# A nanobody against a Streptosporangium XRE-family regulator

The binder covered a surface formed by a pair of strands and a neighboring helix, where exposed hydrophobic side chains lay beside acidic ones. That surface belonged to a Streptosporangium transcriptional regulator with an XRE-family helix-turn-helix domain. All structures and binding outcomes here were computed, and none was measured.

Target sequence: MTHLMKRLDEHRRSQGITLVVVAGQLGTYKSTLSKWSSGSDSPLFHRAVAYASAVNARIVLPHQGRVLAEGLDIVDALPDLRRFVGAPYRRMAARVGLHYKTLETFEARTGPRYLSTVEMYAAGLGLSLGMLPAVELAVAP

Starting nanobody: QVQLQESGGGLVQAGGSLRLSCAASGSISSFYIMTWYRQAPGKQREWVATMLIGYPPKYASSVEGRFTLSRDNAKNTVYLQMNSLKPEDTAVYYCNLIQRARKYWGQGTQVTVSS

Residues are numbered sequentially along each chain, without an antibody numbering scheme. The target's strands supplied His63 and Arg66 through Glu70, and its helical face ran from Asp73 to Val85. Every mutation was made in the binder, and "the parent" means the best design at that point.

## Mutant 1

The mutations were Ser30 to Leu in CDR1, and Leu52 to Ala and Tyr55 to Phe in CDR2. Ser30 had hydrogen-bonded to target Asp73 and the Glu70 backbone. Leu52 had touched target Phe84, and Tyr55 had sat among His63, Leu68, Leu81, Phe84 and Val85.

Relative to the parent, this mutant was predicted to bind better, and it became the new parent. Leu30 traded the hydrogen bonds for contact with target Val67 and Leu68, while Ala52 and Phe55 kept their predecessors' partners. A more hydrophobic fit may have outweighed the lost bonds, including one from binder Arg100 to target Asp80, but no single mutation could be credited.

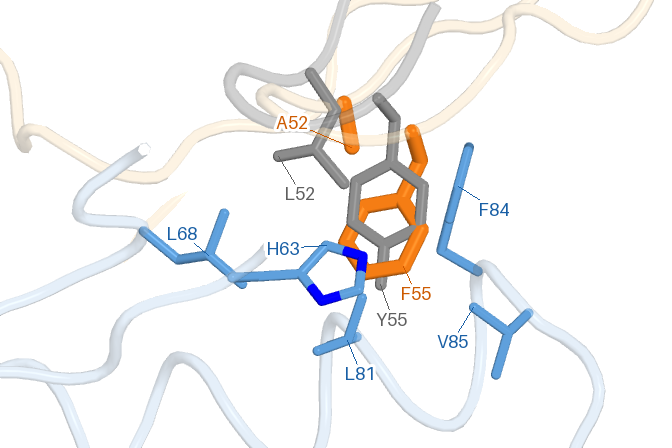
Tyr55 to Phe and Leu52 to Ala near target His63, Leu68, Leu81, Phe84 and Val85, with old side chains gray, new ones orange and target residues blue. Dashes in these pictures mark polar contacts in a single prediction; some don't hold up in repeat predictions, and the text doesn't count them.

## Mutant 2

Phe55, nestled among target His63, Leu68, Leu81, Phe84 and Val85, was changed to Arg.

The mutant was expected to fall far short of the parent in binding, and was dropped. It could not be placed reliably on the target. A charged group was probably a poor substitute for an aromatic ring in such nonpolar surroundings.

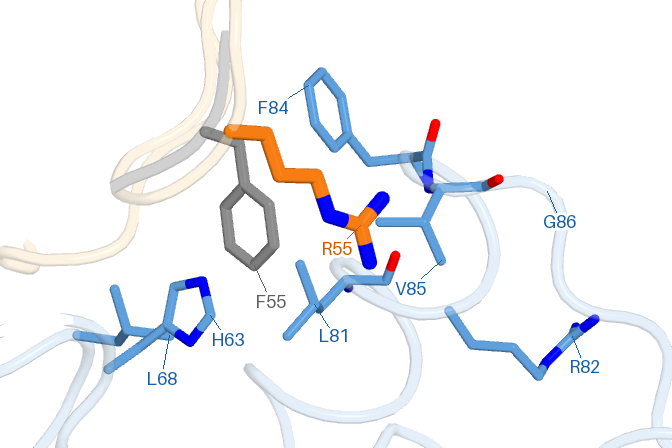
Phe55 to Arg, laid onto the parent's pose, near target His63, Leu68, Leu81, Phe84 and Val85.

## Mutant 3

Ala101 in CDR3, whose backbone hydrogen-bonded to target Asp80, was changed to Thr.

The model indicated a stronger interface, so Thr101 was carried forward. It kept that bond and added contact with target Asp76, while binder Arg100 regained its backbone bond to Asp80. The larger side chain plausibly steadied the loop against the helix.

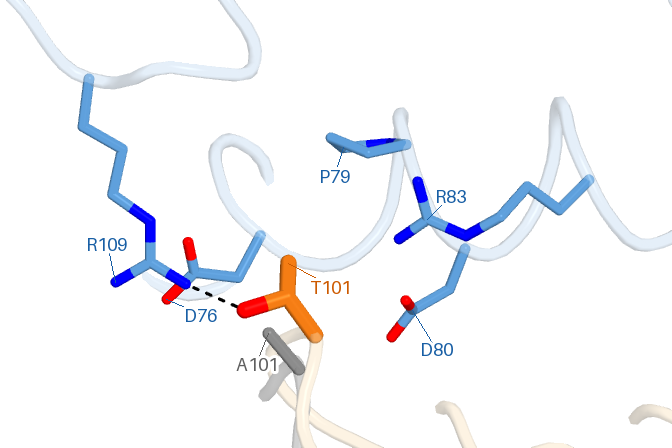
Ala101 to Thr near target Asp76, Asp80 and Arg83.

## Mutant 4

This mutant combined Phe31 to Leu, Ala52 to Leu and Phe55 to Tyr. Phe31 had touched target Leu68, Ala77, Asp80 and Leu81, Ala52 had met Phe84, and Phe55 had occupied the hydrophobic patch beside His63.

Binding was predicted to be weaker, and the parent stayed. Leu31 gained a backbone hydrogen bond with target Leu68 but lost Asp80 and Leu81. Leu52 reached Leu81, Tyr55 lost Leu68 while touching Val85, and binder Leu30 left the strand. Moving bulk from position 31 to position 52 may have unsettled the fit.

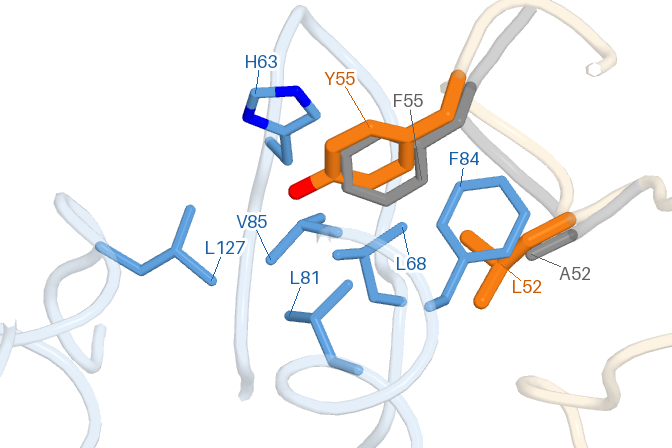
Phe55 to Tyr and Ala52 to Leu near target His63, Leu68, Leu81, Phe84 and Val85.

## Mutant 5

CDR2 received Thr50 to Ile, Ile53 to Lys and Gly54 to Asp. Thr50 had touched target Phe84, while Ile53 and Gly54 had only grazed the strands around Arg66 and Leu68.

The binder's modelled hold loosened, and the mutations were discarded. Ile50 still met Phe84, Lys53 touched Leu68, and Asp54 formed a salt bridge with target Arg66. These contacts did not explain the loss, though replacing a flexible glycine could have strained the loop.

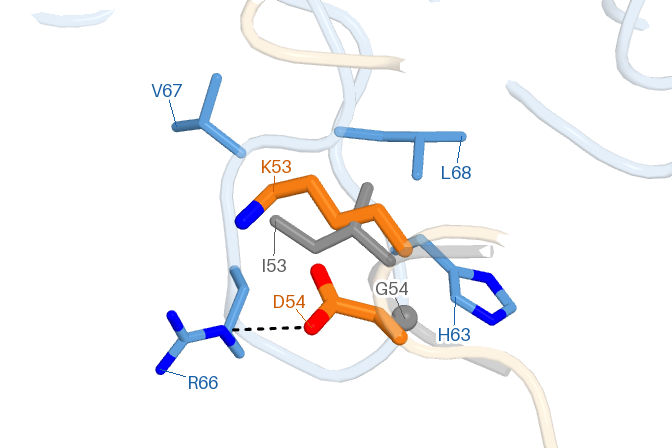
Gly54 to Asp and Ile53 to Lys near target His63, Arg66, Val67 and Leu68.

## Mutant 6

Leu30, which rested on target Val67 and Leu68, was changed to Glu.

The prediction was a much looser binder, which was not kept. Glu30 found no lasting partner. A carboxylate probably suited neither the nonpolar strand surface nor the nearby target Glu70 and Asp73.

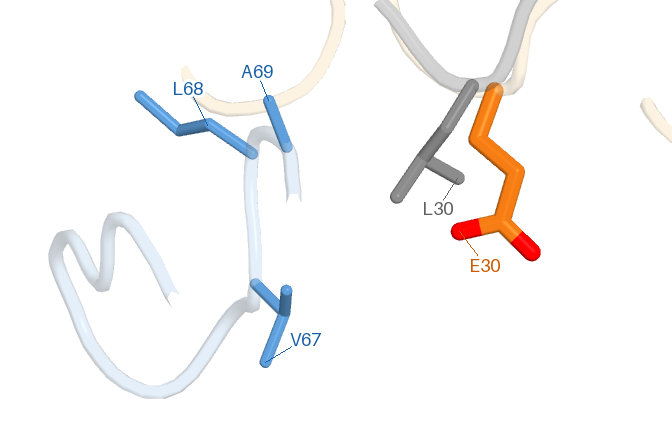
Leu30 to Glu near target Val67, Leu68 and Ala69.

## Mutant 7

Leu30 to Arg was paired with Phe31 to Leu. Leu30 had covered target Val67 and Leu68, and Phe31 had spanned from Leu68 to the helix at Ala77, Asp80 and Leu81.

This mutant was predicted to bind far worse than the parent, and was set aside. Arg30 kept the strand contacts and formed a salt bridge with target Glu70, but also approached the target's positively charged Arg58. Leu31 touched only Ala77 and Leu81. Repulsion, the missing ring, or both may have been responsible.

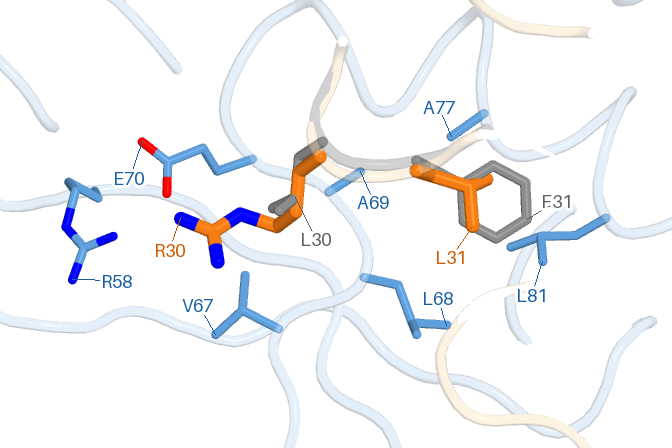
Phe31 to Leu and Leu30 to Arg near target Arg58, Val67, Leu68, Glu70, Ala77 and Leu81.

## Mutant 8

The mutations were Phe31 to Val, Pro56 to Met and Arg100 to Lys. Phe31 had bridged strand and helix, and Pro56 had brushed target Phe84. Arg100 had formed a salt bridge with Asp73, touched Asp76 and bonded through its backbone to Asp80.

Expected binding fell well below the parent's, and the mutant was dropped. No trustworthy arrangement of the complex emerged. Valine may have been too small to replace the ring, although the other mutations could also have contributed.

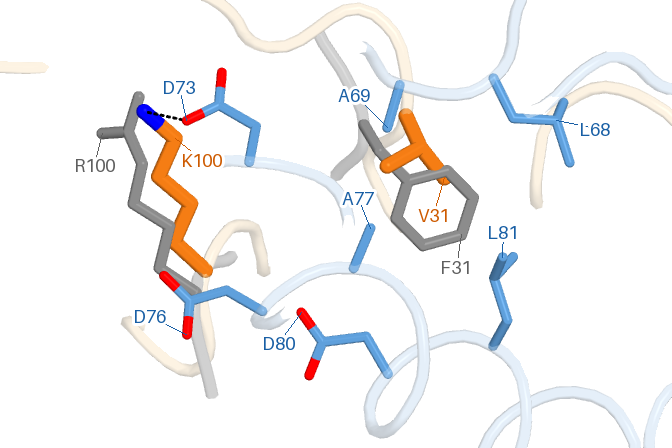
Phe31 to Val and Arg100 to Lys near target Leu68, Asp73, Asp76, Ala77, Asp80 and Leu81.

## Mutant 9

Thr50 to Lys was combined with Ile98 to Val in CDR3. Thr50 had touched target Phe84, and Ile98 had leaned on Asp80.

In the model, the interface strengthened, and this mutant became the parent. Lys50 stayed against Phe84, Val98 made only faint contact with Asp80, and binder Lys58 gained a hydrogen bond to the target's Val85 backbone. Positive charge may have suited the end of the helix, where backbone carbonyls are exposed, but the mutations' effects were not separated.

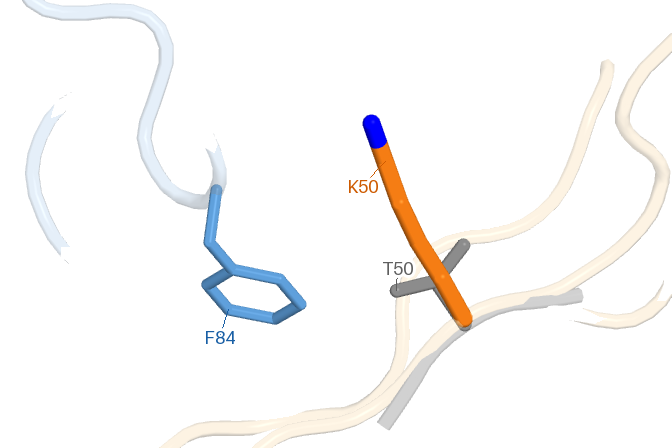
Thr50 to Lys beside target Phe84.

## Mutant 10

This mutant carried Ile33 to Leu, Lys50 to Met and Val98 to Ile. Ile33 had touched target Asp80 and Phe84, Lys50 had lain against Phe84, and Val98 had skimmed Asp80.

It was predicted to bind much less strongly, so the parent stayed. Each new residue kept the same partners, leaving the drop unexplained by contacts. The lost charge or altered side-chain branching may have mattered.

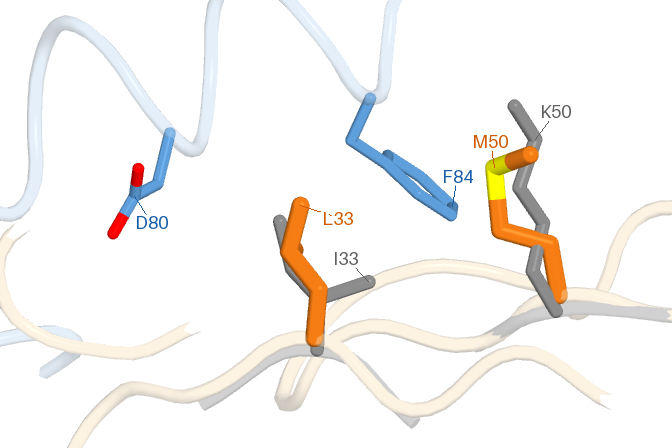
Ile33 to Leu and Lys50 to Met near target Asp80 and Phe84.

## Mutant 11

Leu30 to Ser, Lys50 to Thr and Thr101 to Ala restored starting residues. The parent's residues had touched target Val67 and Leu68, Phe84, and Asp76 and Asp80, respectively.

The computed hold loosened sharply, and the reversions were discarded. Ser30 recovered its hydrogen bonds to target Glu70 and Asp73 but left the hydrophobic strand residues. Thr50 still touched Phe84, Ala101 lost Asp76, and binder Lys58 lost its bond to Val85. The recovered bonds apparently could not offset these combined losses.

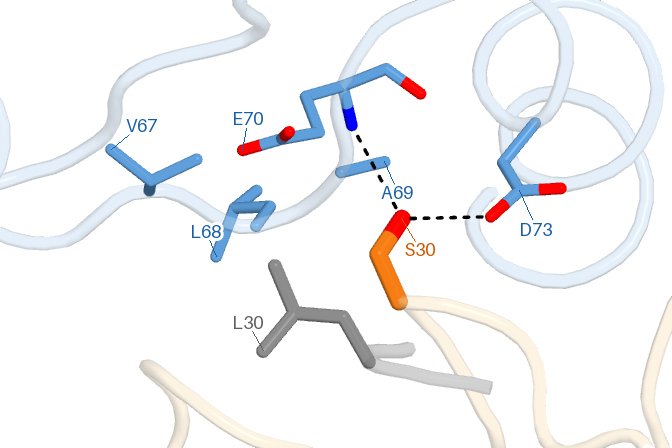
Leu30 to Ser near target Val67, Leu68, Glu70 and Asp73.

## Mutant 12

The mutations were Lys50 to Arg, Met51 to Val and Arg100 to Ile. Lys50 had touched target Phe84, Met51 had grazed it, and Arg100 had engaged Asp73, Asp76 and Asp80.

The result was a binder predicted to be much looser than the parent, and it was not kept. Positions 50 and 51 retained their contacts. Ile100 kept Asp76 and the backbone bond to Asp80 but lost the Asp73 salt bridge, and binder Thr101 lost Asp76. Removing a positive charge from this acidic stretch was a plausible cause.

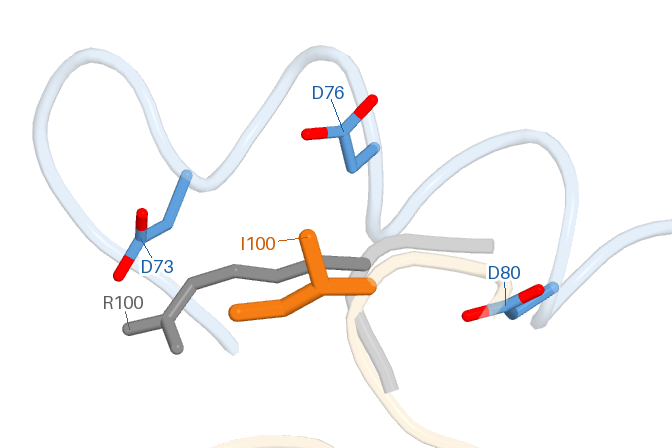
Arg100 to Ile near target Asp73, Asp76 and Asp80.

## Mutant 13

Ala52, which touched target Phe84, was changed to Met.

Compared with the parent, this mutant had far weaker computed binding, and it was dropped. Met52 reached target Leu81 as well as Phe84, but binder Leu30 lost Val67 and Leu68. The same pattern had accompanied Leu52 in mutant 4, suggesting that bulk here pushed CDR1 off the strand.

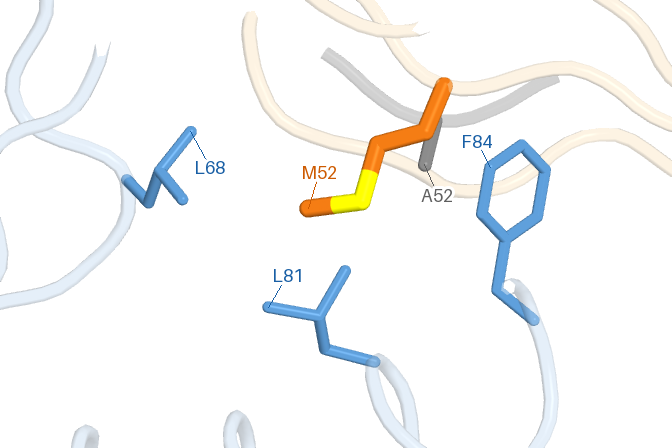
Ala52 to Met near target Leu68, Leu81 and Phe84.

## Mutant 14

This mutant combined Leu30 to Pro, Ala52 to Gly and Arg100 to Phe. Leu30 had covered target Val67 and Leu68, Ala52 had met Phe84, and Arg100 had lain along the helix aspartates, paired with Asp73.

It was expected to trail the parent in binding by a wide margin, and was set aside. Pro30 made no persistent contact, Gly52 scarcely reached Phe84, and Phe100 stayed by the aspartates without a salt bridge. These losses probably outweighed a new bond from binder Lys50 to the target's Phe84 backbone.

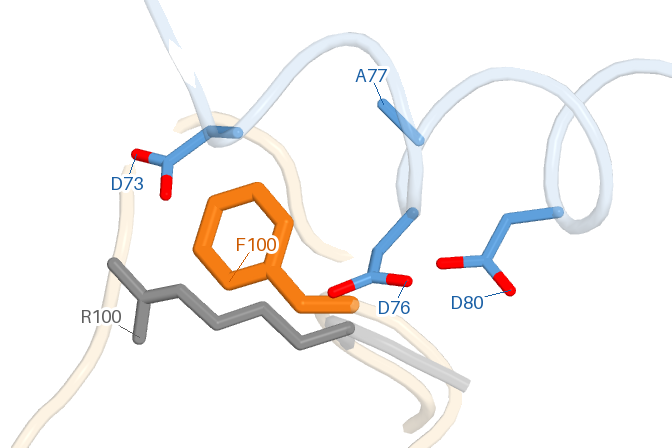
Arg100 to Phe near target Asp73, Asp76, Ala77 and Asp80.

## Mutant 15

CDR1 received Leu30 to Phe, Phe31 to Tyr and Ile33 to Asp. The old residues had together covered the target from Val67 and Leu68 across to Asp80, Leu81 and Phe84.

The model pointed to a much weaker interface, and the parent stayed. The binder's position was too uncertain to assign contacts. Asp33 may have been repelled by target Asp80, and the larger aromatics may have crowded the site.

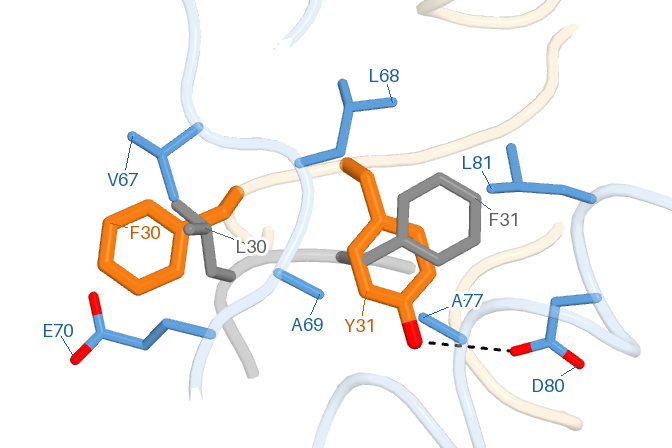
Phe31 to Tyr and Leu30 to Phe near target Val67, Leu68, Ala77, Asp80 and Leu81.

## Mutant 16

Ser29 to Val was paired with Lys58 to Arg. Ser29 had brushed target Asp73, while binder Lys58 had touched Phe84 and hydrogen-bonded to the Phe84 and Val85 backbones.

Predicted binding was about as strong as the parent's, and the parent was retained. Val29 remained peripheral, and binder Arg58 kept the Phe84 interactions but lost the Val85 bond. Either long, positive side chain seemed able to serve at the helix end.

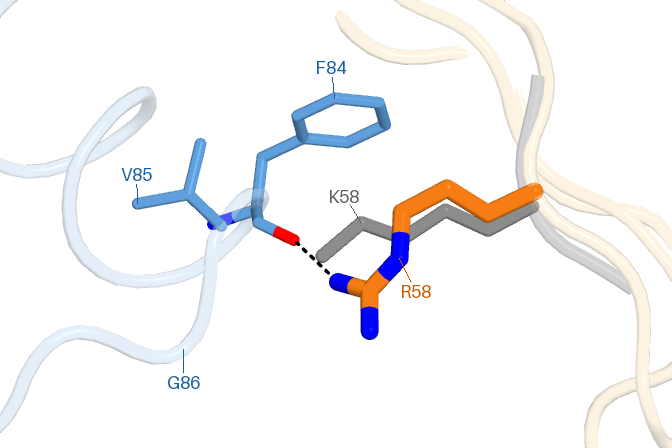
Lys58 to Arg near target Phe84, Val85 and Gly86.

## Mutant 17

Ala52, in contact with target Phe84, was changed to Lys.

The predicted hold loosened greatly, and the mutation was discarded. The complex had no dependable placement. Lysine probably brought both excess length and an unpaired charge into a tight hydrophobic space.

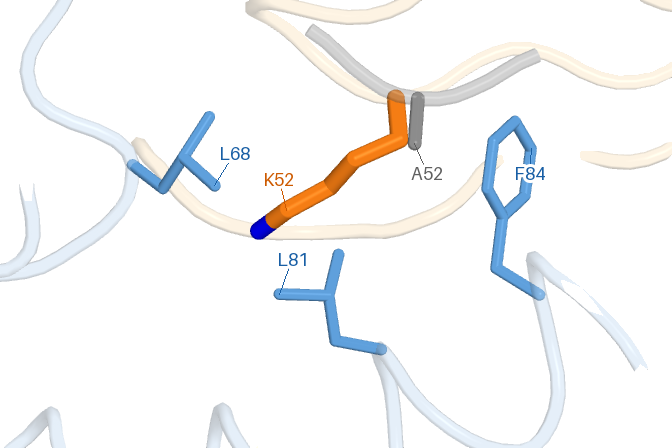
Ala52 to Lys near target Leu68, Leu81 and Phe84.

## What the predictions favored

The best design was mutant 9, which had a confidently modelled interface and was predicted to bind far better than the start. It carried Ser30 to Leu, Thr50 to Lys, Leu52 to Ala, Tyr55 to Phe, Ile98 to Val and Ala101 to Thr.

Final nanobody: QVQLQESGGGLVQAGGSLRLSCAASGSISLFYIMTWYRQAPGKQREWVAKMAIGFPPKYASSVEGRFTLSRDNAKNTVYLQMNSLKPEDTAVYYCNLVQRTRKYWGQGTQVTVSS

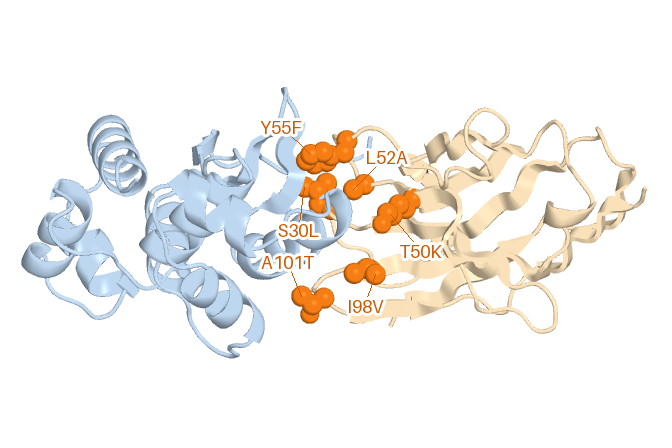
The final complex, with the target pale blue, the binder pale orange and side chains that differ from the start shown as orange spheres.

The predictions favored close hydrophobic cover of target Val67, Leu68, Leu81, Phe84 and Val85. The binder supplied it with Leu30 on the strand, aromatic rings at Phe31 and Phe55, Ile33 against Phe84, and a small Ala52 that seemed to leave the others room.

At the edges, they favored polar and positive residues. Binder Arg100 paired with target Asp73, Thr101 touched Asp76, and both backbones bonded to Asp80. Binder Lys50 and Lys58 lay against target Phe84 at the helix end, with Arg apparently tolerated at 58. Support for Phe31, Ile33, Lys50 and Arg100 was less direct, since they were only changed alongside other residues.

The clearest things to avoid were Glu at binder position 30, Arg at 55, and long side chains at 52. Mutants that shrank Phe31 or replaced Arg100 also had weaker predicted binding, and new salt bridges to target Arg66 or Glu70 did not rescue the mutants that formed them.